# Mutating a helical minibinder against an iclR-type protein

The target was an HTH iclR-type domain-containing protein from Pseudomonadota.

Target sequence: MASATNESAATLAGPIRKTCELFRLLAGHEVLGLAPGEIAKGLDVAPSWVSQNLPALASTGFVEQVAHTKRWRLGVQFVRIAVTVGSNLNAAKRQLDDLSQRYSVPVGDAAGIDQRYRPHSHSAEALAERTPR

Starting binder sequence: SDDAVEELFRLGLAMQRANRRLLRDLRRIIRRAEEDGEPPSADELRRQYRRMRRLSRMLRGFRRLLAEIFRD

Here is the predicted structure of the unmutated complex.
Amino acid sequence: MASATNESAATLAGPIRKTCELFRLLAGHEVLGLAPGEIAKGLDVAPSWVSQNLPALASTGFVEQVAHTKRWRLGVQFVRIAVTVGSNLNAAKRQLDDLSQRYSVPVGDAAGIDQRYRPHSHSAEALAERTPR
Amino acid sequence: SDDAVEELFRLGLAMQRANRRLLRDLRRIIRRAEEDGEPPSADELRRQYRRMRRLSRMLRGFRRLLAEIFRD
Repeated sequence: MASATNESAATLAGPIRKTCELFRLLAGHEVLGLAPGEIAKGLDVAPSWVSQNLPALASTGFVEQVAHTKRWRLGVQFVRIAVTVGSNLNAAKRQLDDLSQRYSVPVGDAAGIDQRYRPHSHSAEALAERTPR
Repeated sequence: SDDAVEELFRLGLAMQRANRRLLRDLRRIIRRAEEDGEPPSADELRRQYRRMRRLSRMLRGFRRLLAEIFRD
């Protein structure tokens, strides 16, 4: 009857919901992680679910096995996303600035730092909100 | 908190998609300008700057969530 009392199984169905539940469970255990049995209990899944699915998720880098143990924790992919996107934004800014300058394209404040002002040369009804410059 | 980790994951996926789109479109713009002799329009560059700024805002939010979840 444990399955019957698990009314939340319908809300936990689907791989995305289970994955988010796993991340919430692992949060707070960033150093030592959780053992497979603790994970199975916390997610209300069979132990085989953990042994089959966590290695697959590990290939994504969002979870990782703690060295010399069977325990699992949140992986480096979260940090790597921030580093990768940050690096790409710096490169993209340089490329866009170079294109704008090389081809003499007037982009106004769109080229600058993150500001609310966005030039738009087409729309007269946007005068108060979008000023061409 | 519970919602912060879920938001971090969803935001991370959205950032990766936006990042891939930005890179793909920039490569296309550069190729057309250099190989096809078709320089980008002002509207095209403005669109790419908007995408870049949006992604930058997402990254700032993502970094705040990271700092909250993975405190030293």

All structures and effects described here were computed, not measured by experiment.

## 1. Ser41Arg/Arg53Asp/Leu66Phe

By the model's reckoning, the Ser41Arg/Arg53Asp/Leu66Phe variant was about as good a binder as the reference, the best design so far, which here was the starting sequence. In the binder's second helix, Asp53 gave up arginine's salt bridge to target Asp114 and hydrogen bond to the Gly112 backbone, resting against Ile113 instead. The larger Phe66 reached target Val79 as well as Phe78, while loop position 41 still only grazed target Val105. Gains and losses may have cancelled, and the mutations were not kept.

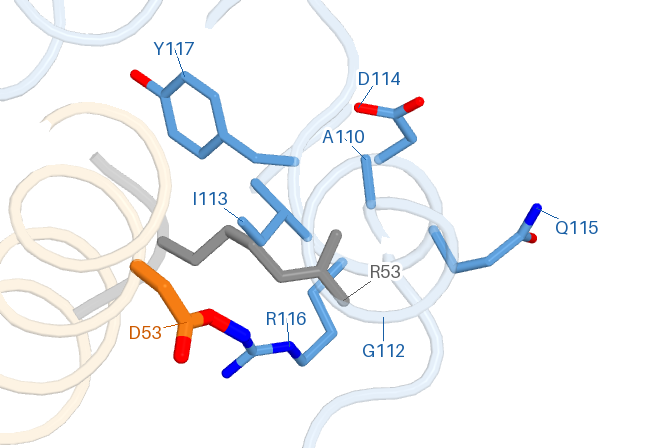
Arg53Asp near target Gly112, Ile113 and Asp114, with the old side chain in gray, the new one in orange and target residues in blue. Dashes in these pictures mark polar contacts in a single prediction; the text follows the consensus of the predictions, so the two can differ.

## 2. Val5Tyr/Ala42Arg/Arg63Leu

Val5Tyr/Ala42Arg/Arg63Leu was evaluated next, and the result was predicted to be a looser binder than the reference. Val5, early in the first helix, had packed against target Phe23, whereas tyrosine found no stable partner. The binder shifted, and its Glu6 and Phe9 lost contact with target Cys20, Phe9 also leaving Phe23. Arg42 gained a hydrogen bond to the target's Ser104 backbone, and Leu63 stayed peripheral. The tyrosine may have been too bulky, although it was not tested alone.

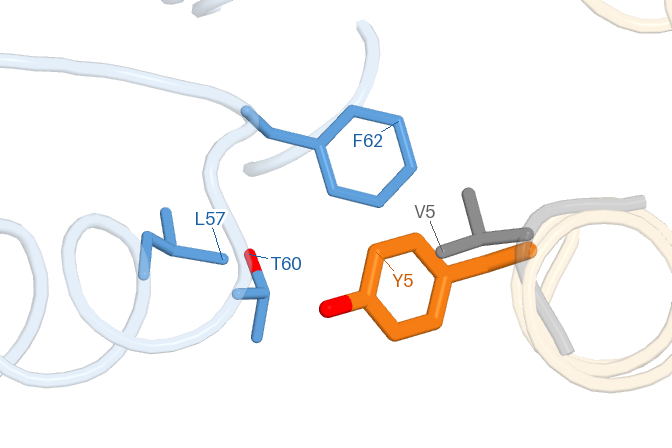
Val5Tyr near target Leu57, Thr60 and Phe62, with the old binder laid onto the new pose.

## 3. Asn19Ala/Ser56Pro

Under Asn19Ala/Ser56Pro, predicted affinity moved sharply downward, and the binder could not be placed reliably on the target. Asn19, midway along the first helix, had packed against target Val85 and Asn88 and hydrogen-bonded to the latter, a bond alanine's side chain cannot make. Ser56 had only brushed target Leu89, but proline lacks a backbone amide hydrogen and could have distorted the second helix. Either mutation might have been responsible.

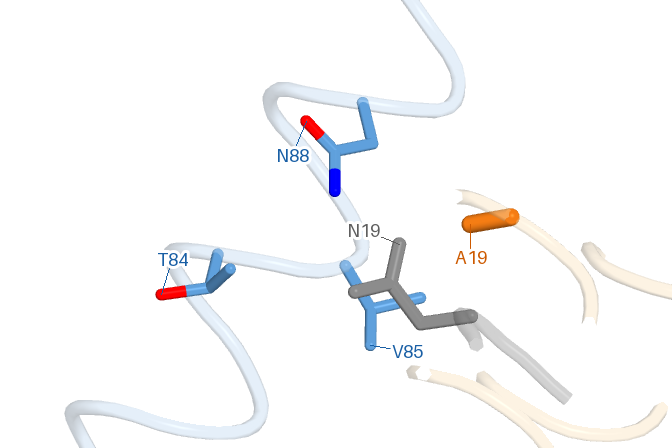
Asn19Ala with target Thr84, Val85 and Asn88.

## 4. Met52Trp

The complex formed by the target and the binder bearing Met52Trp was predicted to be about as tight as with the reference. Met52, in the second helix, had lain against target Leu89, Ala92 and Lys93. Tryptophan lost Ala92 but added a hydrogen bond to the Leu89 backbone. Elsewhere, binder Tyr49 reached target Lys93, and binder Asn19 lost its hydrogen bond to target Asn88. The site apparently had room for a large ring without rewarding it, so methionine stayed.

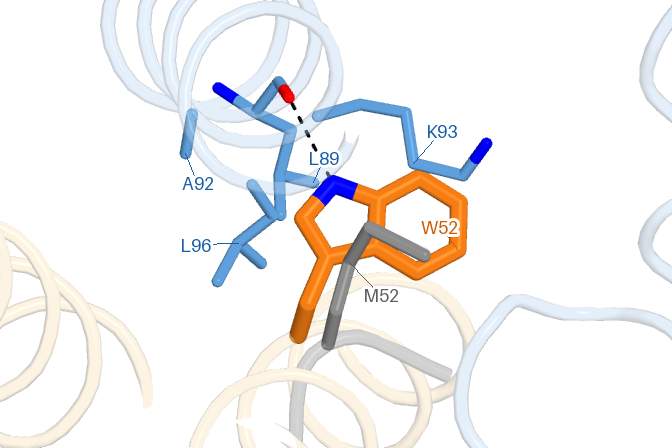
Met52Trp with target Leu89, Ala92, Lys93 and Leu96.

## 5. Arg46His/Arg60Gln

For the Arg46His/Arg60Gln variant, computed affinity stayed roughly level with the reference. Near the start of the second helix, His46 preserved arginine's hydrogen bond to the target's Pro106 backbone and packed against Ala110 in place of Val107. Gln60 merely skimmed target Asp114. Binder Tyr49 gained a hydrogen bond to target Ser100, while binder Leu45 lost Val107. These looked like even exchanges, and neither mutation was retained.

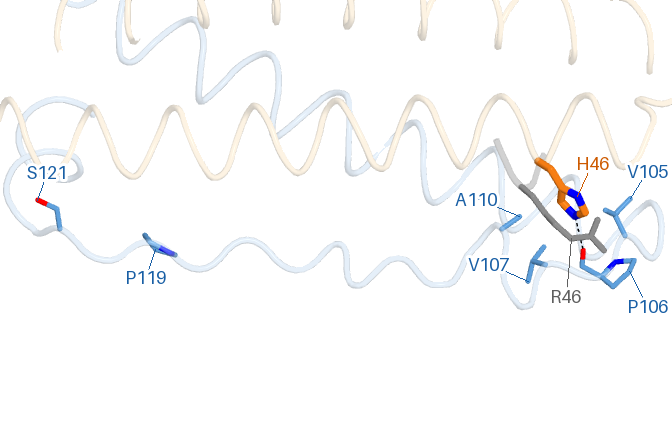
Arg46His with target Pro106, Val107 and Ala110.

## 6. Gln16Ile/Arg50Asp/Ser56Phe

The Gln16Ile/Arg50Asp/Ser56Phe variant was set against the reference, and its predicted binding was far inferior, with no trustworthy placement on the target. Gln16 had packed against target Ile81, Arg50 had lacked a regular partner, and Ser56 had sat at the edge of target Leu89. A phenyl ring might have crowded that last site. Design 3 had also replaced Ser56, which made it a suspect, but neither design isolated it.

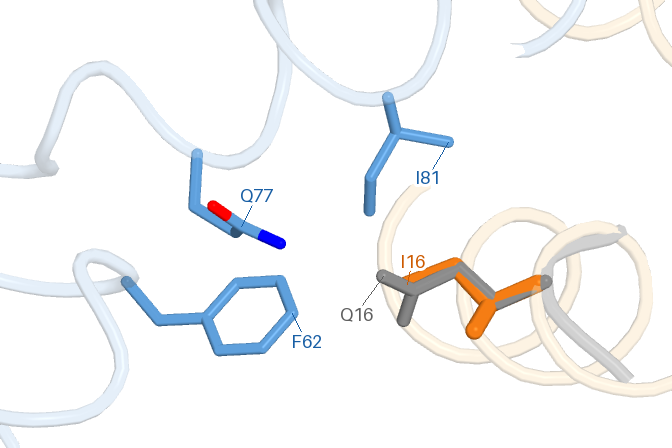
Gln16Ile near target Phe62, Gln77 and Ile81, with the variant laid onto the earlier design's pose.

## 7. Leu23Met/Ile69Val

By the model's reckoning, the Leu23Met/Ile69Val variant was a stronger binder than the reference. Met23, in the first helix, packed against target Asn88 as leucine had. Val69, near the binder's C-terminus, lightly touched target Leu74 as well as Glu30. A flexible, unbranched methionine may have fitted Asn88 more comfortably, but such similar contacts did not explain the gain. Both mutations were carried forward in the new reference.

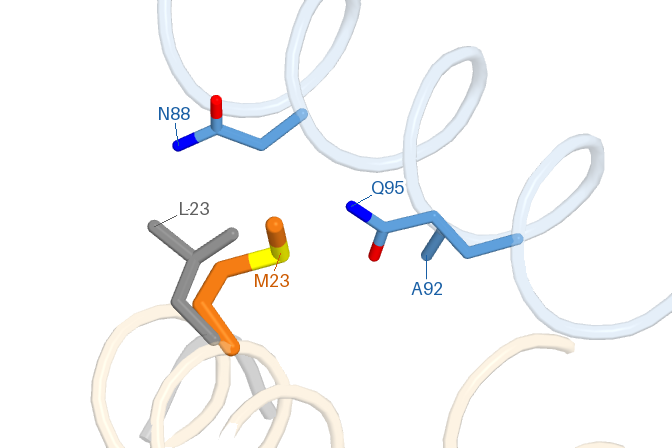
Leu23Met with target Asn88, Ala92 and Gln95.

## 8. Glu6Arg

When Glu6Arg was evaluated, the resulting binder was predicted to hold the target far more loosely than the reference did. Glu6, in the first helix, had packed against target Cys20 and formed a salt bridge with Arg24. Arginine kept neither contact, and binder Phe70 also came away from target Glu30. This single mutation put a positive charge where a negative one had paired with Arg24, so repulsion in place of attraction was a likely cause.

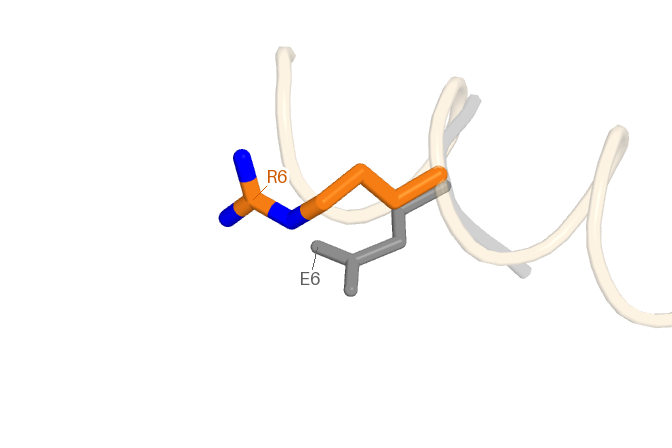
Glu6Arg, with the old binder laid onto the new pose and no target residue close enough to be drawn.

## 9. Asp3Glu/Gln48Asn

Under Asp3Glu/Gln48Asn, the binder's modelled affinity hardly moved. Asp3, near the N-terminus, had also formed a salt bridge with target Arg24, which the longer glutamate did not maintain. In the second helix, the shorter Asn48 still reached target Leu96. The bridge from position 3 thus seemed dispensable, perhaps because binder Glu6 remained available to Arg24. The reference was unchanged.

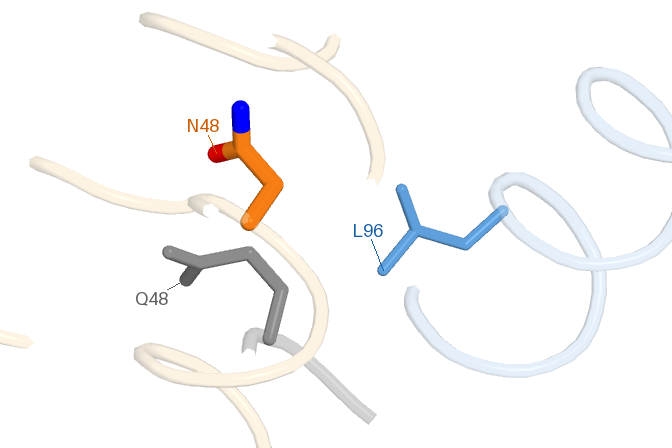
Gln48Asn with target Leu96.

## 10. Leu55Ser

The complex with the binder bearing Leu55Ser was, by prediction, likely looser than with the reference. Leu55, in the middle of the second helix, had covered target Val85 and Leu89, but serine reached only Leu89. A small polar side chain probably buried less of this hydrophobic patch and offered a hydroxyl that neither target side chain could pair with.

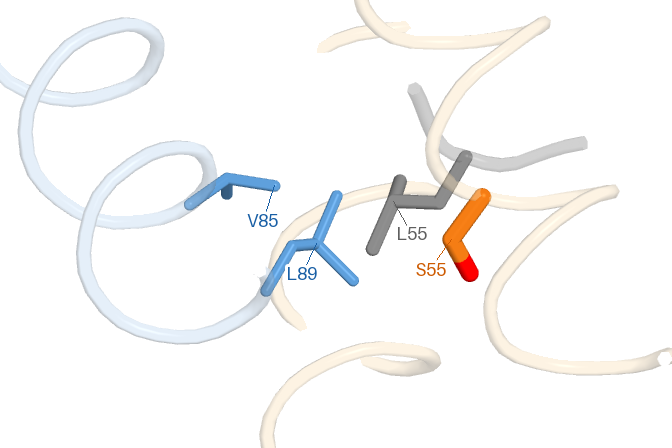
Leu55Ser with target Val85 and Leu89.

## 11. Ile29Met/Ala33Leu/Gln48Met

For the Ile29Met/Ala33Leu/Gln48Met variant, predicted affinity remained close to that of the reference. Late in the first helix, Met29 grazed target Leu96 and Leu99, and Leu33 packed against target Tyr103 as alanine had. Met48 kept target Leu96. Binder Leu26 gained target Gln95, but binder Ile30 and Leu45 lost Leu99, and the salt bridge from binder Glu34 to target Arg102 disappeared. The mutations seemed to rearrange the packing without improving it, and were dropped.

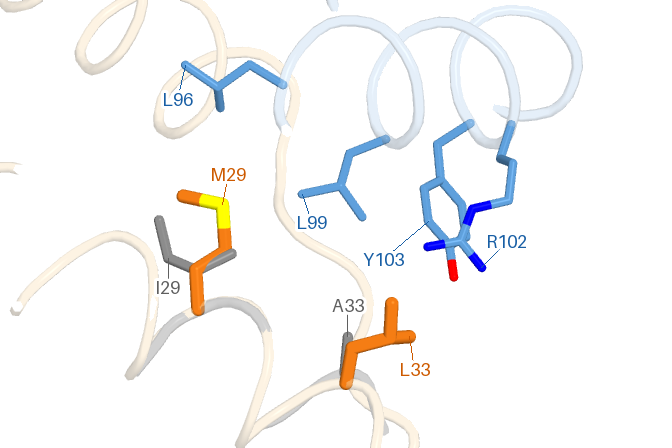
Ala33Leu and Ile29Met with target Leu96, Leu99, Arg102 and Tyr103, the old binder laid onto the new pose.

## 12. Phe62Tyr

Set against the reference, the Phe62Tyr variant showed superior predicted binding. The binder's Phe62, in the second helix, had packed against target Phe78, Ile81 and Ala82. Tyrosine preserved all of this and added a hydrogen bond to the Phe78 backbone. Since the two side chains differ only by a hydroxyl, that bond was the probable source of the gain. This design became the reference.

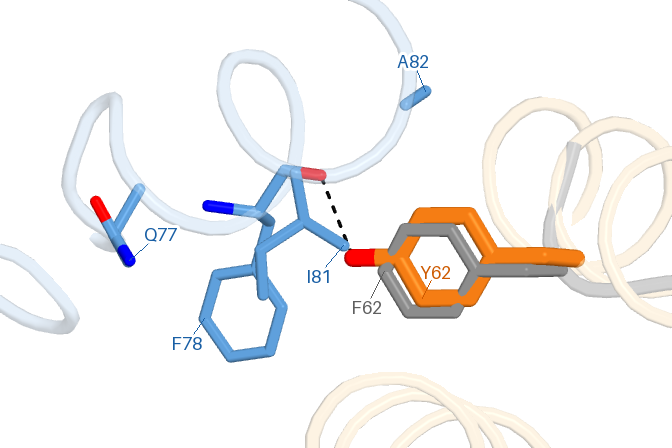
Binder Phe62Tyr with target Gln77, Phe78, Ile81 and Ala82.

## 13. Ile30Phe/Gln48Leu/Tyr49His

In the model's estimate, the Ile30Phe/Gln48Leu/Tyr49His variant bound about as well as the reference and did not replace it. Phe30 kept isoleucine's contacts with target Gln95 and Leu99, and Leu48 stayed on target Leu96. His49 also packed against Leu96, but lost tyrosine's hydrogen bonds to the Leu96 backbone and to Asp97. Either those bonds contributed little, perhaps because water could substitute, or the other mutations compensated.

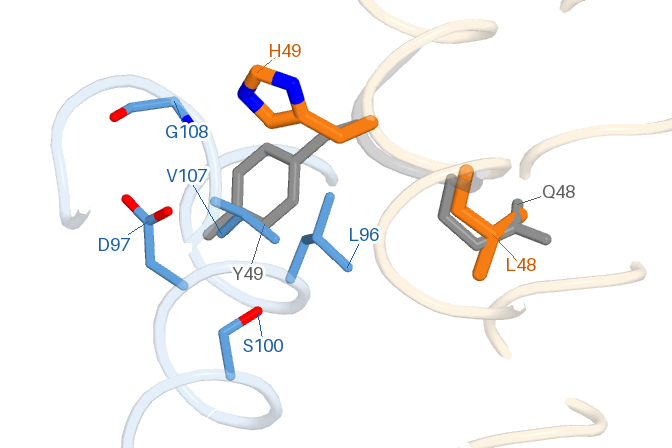
Tyr49His and Gln48Leu with target Leu96, Asp97 and Ser100.

## 14. Arg32Ala

Arg32Ala was evaluated alone and gave a binder computed to be about as tight as the reference. Neither side chain at this first-helix position made lasting contact with the target, and the only loss was between distant binder Asp2 and target Arg24. Arginine and alanine both suit helices, which may explain why the swap mattered so little. Arg32 was retained.

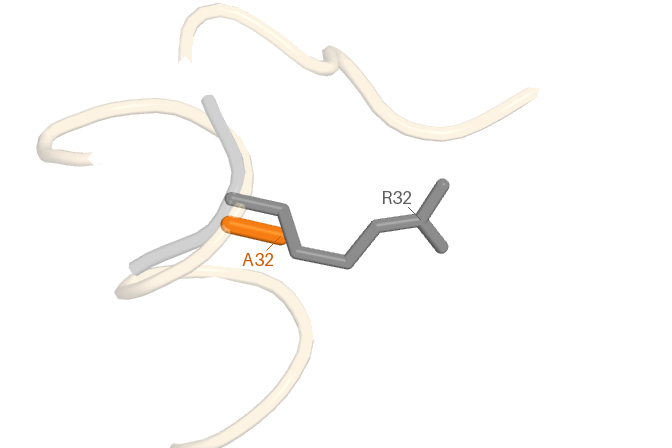
Arg32Ala, with no target residue close enough to be drawn.

## 15. Arg10Phe/Glu34Asn/Leu59His

Under Arg10Phe/Glu34Asn/Leu59His, predicted affinity moved upward. Arg10, in the first helix, had had no consistent partner, whereas Phe10 packed against target Ile16 and Cys20. In the second helix, His59 kept leucine's contacts with target Ala82, Val85 and Leu89, added Gly86, and hydrogen-bonded to the backbones of Ala82 and Gly86. Glycine's lack of a side chain probably let the ring approach closely. Asn34 only brushed target Arg102, while binder Val5 and Ser56 gained packing against target Leu74 and Leu89, respectively. Both new rings were plausible contributors, though neither was tested alone. All three mutations entered the reference.

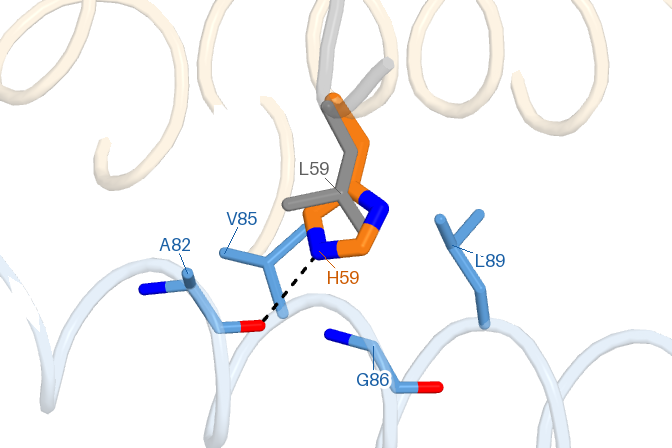
Leu59His with target Ala82, Val85, Gly86 and Leu89.

## 16. Gln16Ala

The complex with the binder bearing Gln16Ala was expected to differ little in strength from that with the reference. Alanine, in the first helix, no longer reached target Ile81, and binder His59 lost its hydrogen bond to the target's Gly86 backbone. Neither contact appeared essential. This did not acquit Gln16Ile in design 6, since a branched side chain can cause crowding that alanine would not. Gln16 stayed.

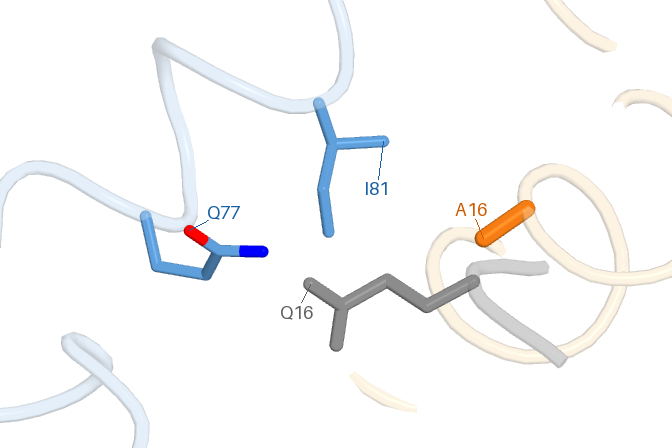
Gln16Ala with target Gln77 and Ile81.

## 17. Phe9Met/Ala33Tyr

For the Phe9Met/Ala33Tyr variant, predicted affinity fell far below the reference. Binder Phe9 had sat among target Phe23, Phe62 and Phe78, while methionine touched only Phe23 and Cys20. At the other end of the first helix, Tyr33 packed against target Arg102 instead of Tyr103. Binder Val5, Phe10 and Ile30 also lost target Leu74, Cys20 and Leu99, respectively. Breaking up the aromatic cluster was a plausible cause, but tyrosine might have disturbed position 33 even though leucine had been tolerated there.

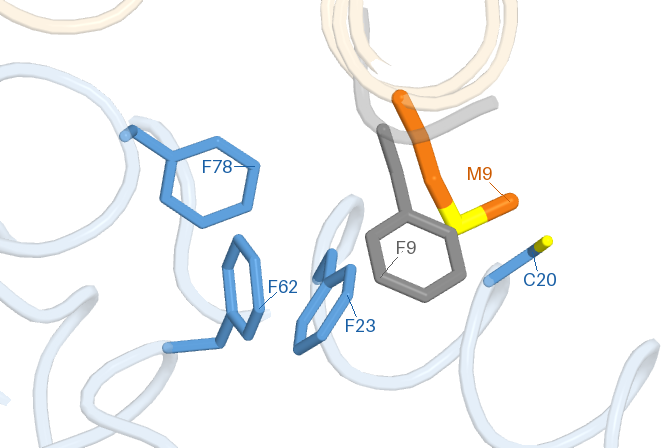
Phe9Met with target Cys20, Phe23, Phe62 and Phe78.

## What the predictions favored

The best design overall was design 15, carrying Arg10Phe/Leu23Met/Glu34Asn/Leu59His/Phe62Tyr/Ile69Val. It was predicted to bind far better than the starting design, with a confidently modelled interface.

Final binder sequence: SDDAVEELFFLGLAMQRANRRLMRDLRRIIRRANEDGEPPSADELRRQYRRMRRLSRMHRGYRRLLAEVFRD

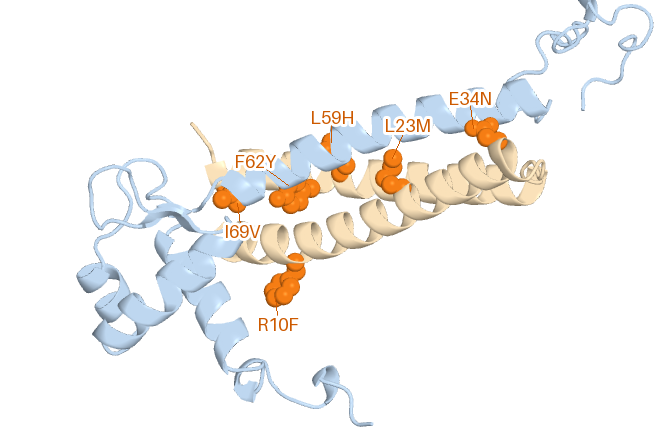
The whole final complex, with the target in pale blue, the binder in pale orange and side chains that differ from the start as orange spheres.

The predictions favored two binder helices covering a largely hydrophobic target surface. At one end, binder Val5, Phe9 and Phe10 covered the region around target Ile16, Cys20 and Phe23, with acidic Glu6 paired to target Arg24. In the middle, binder Leu55 supplied hydrophobic bulk against target Val85 and Leu89, while binder Asn19 and Met23 met target Asn88. Nearby, the preferred designs had rings that both packed and hydrogen-bonded to the target's backbone: Tyr62, the only gain traced to a single mutation, and His59. At the far end, nonpolar binder Leu26, Ile30 and Leu45 covered target Leu96 and Leu99. Binder positions 32, 48 and 52 tolerated the replacements tried.

The clearest things to avoid were a positive charge at binder position 6 and a small polar side chain at 55. The predictions also argued, less certainly because these mutations came in combination, against tyrosine at 5 or 33, losing the ring at 9, and proline or phenylalanine at 56.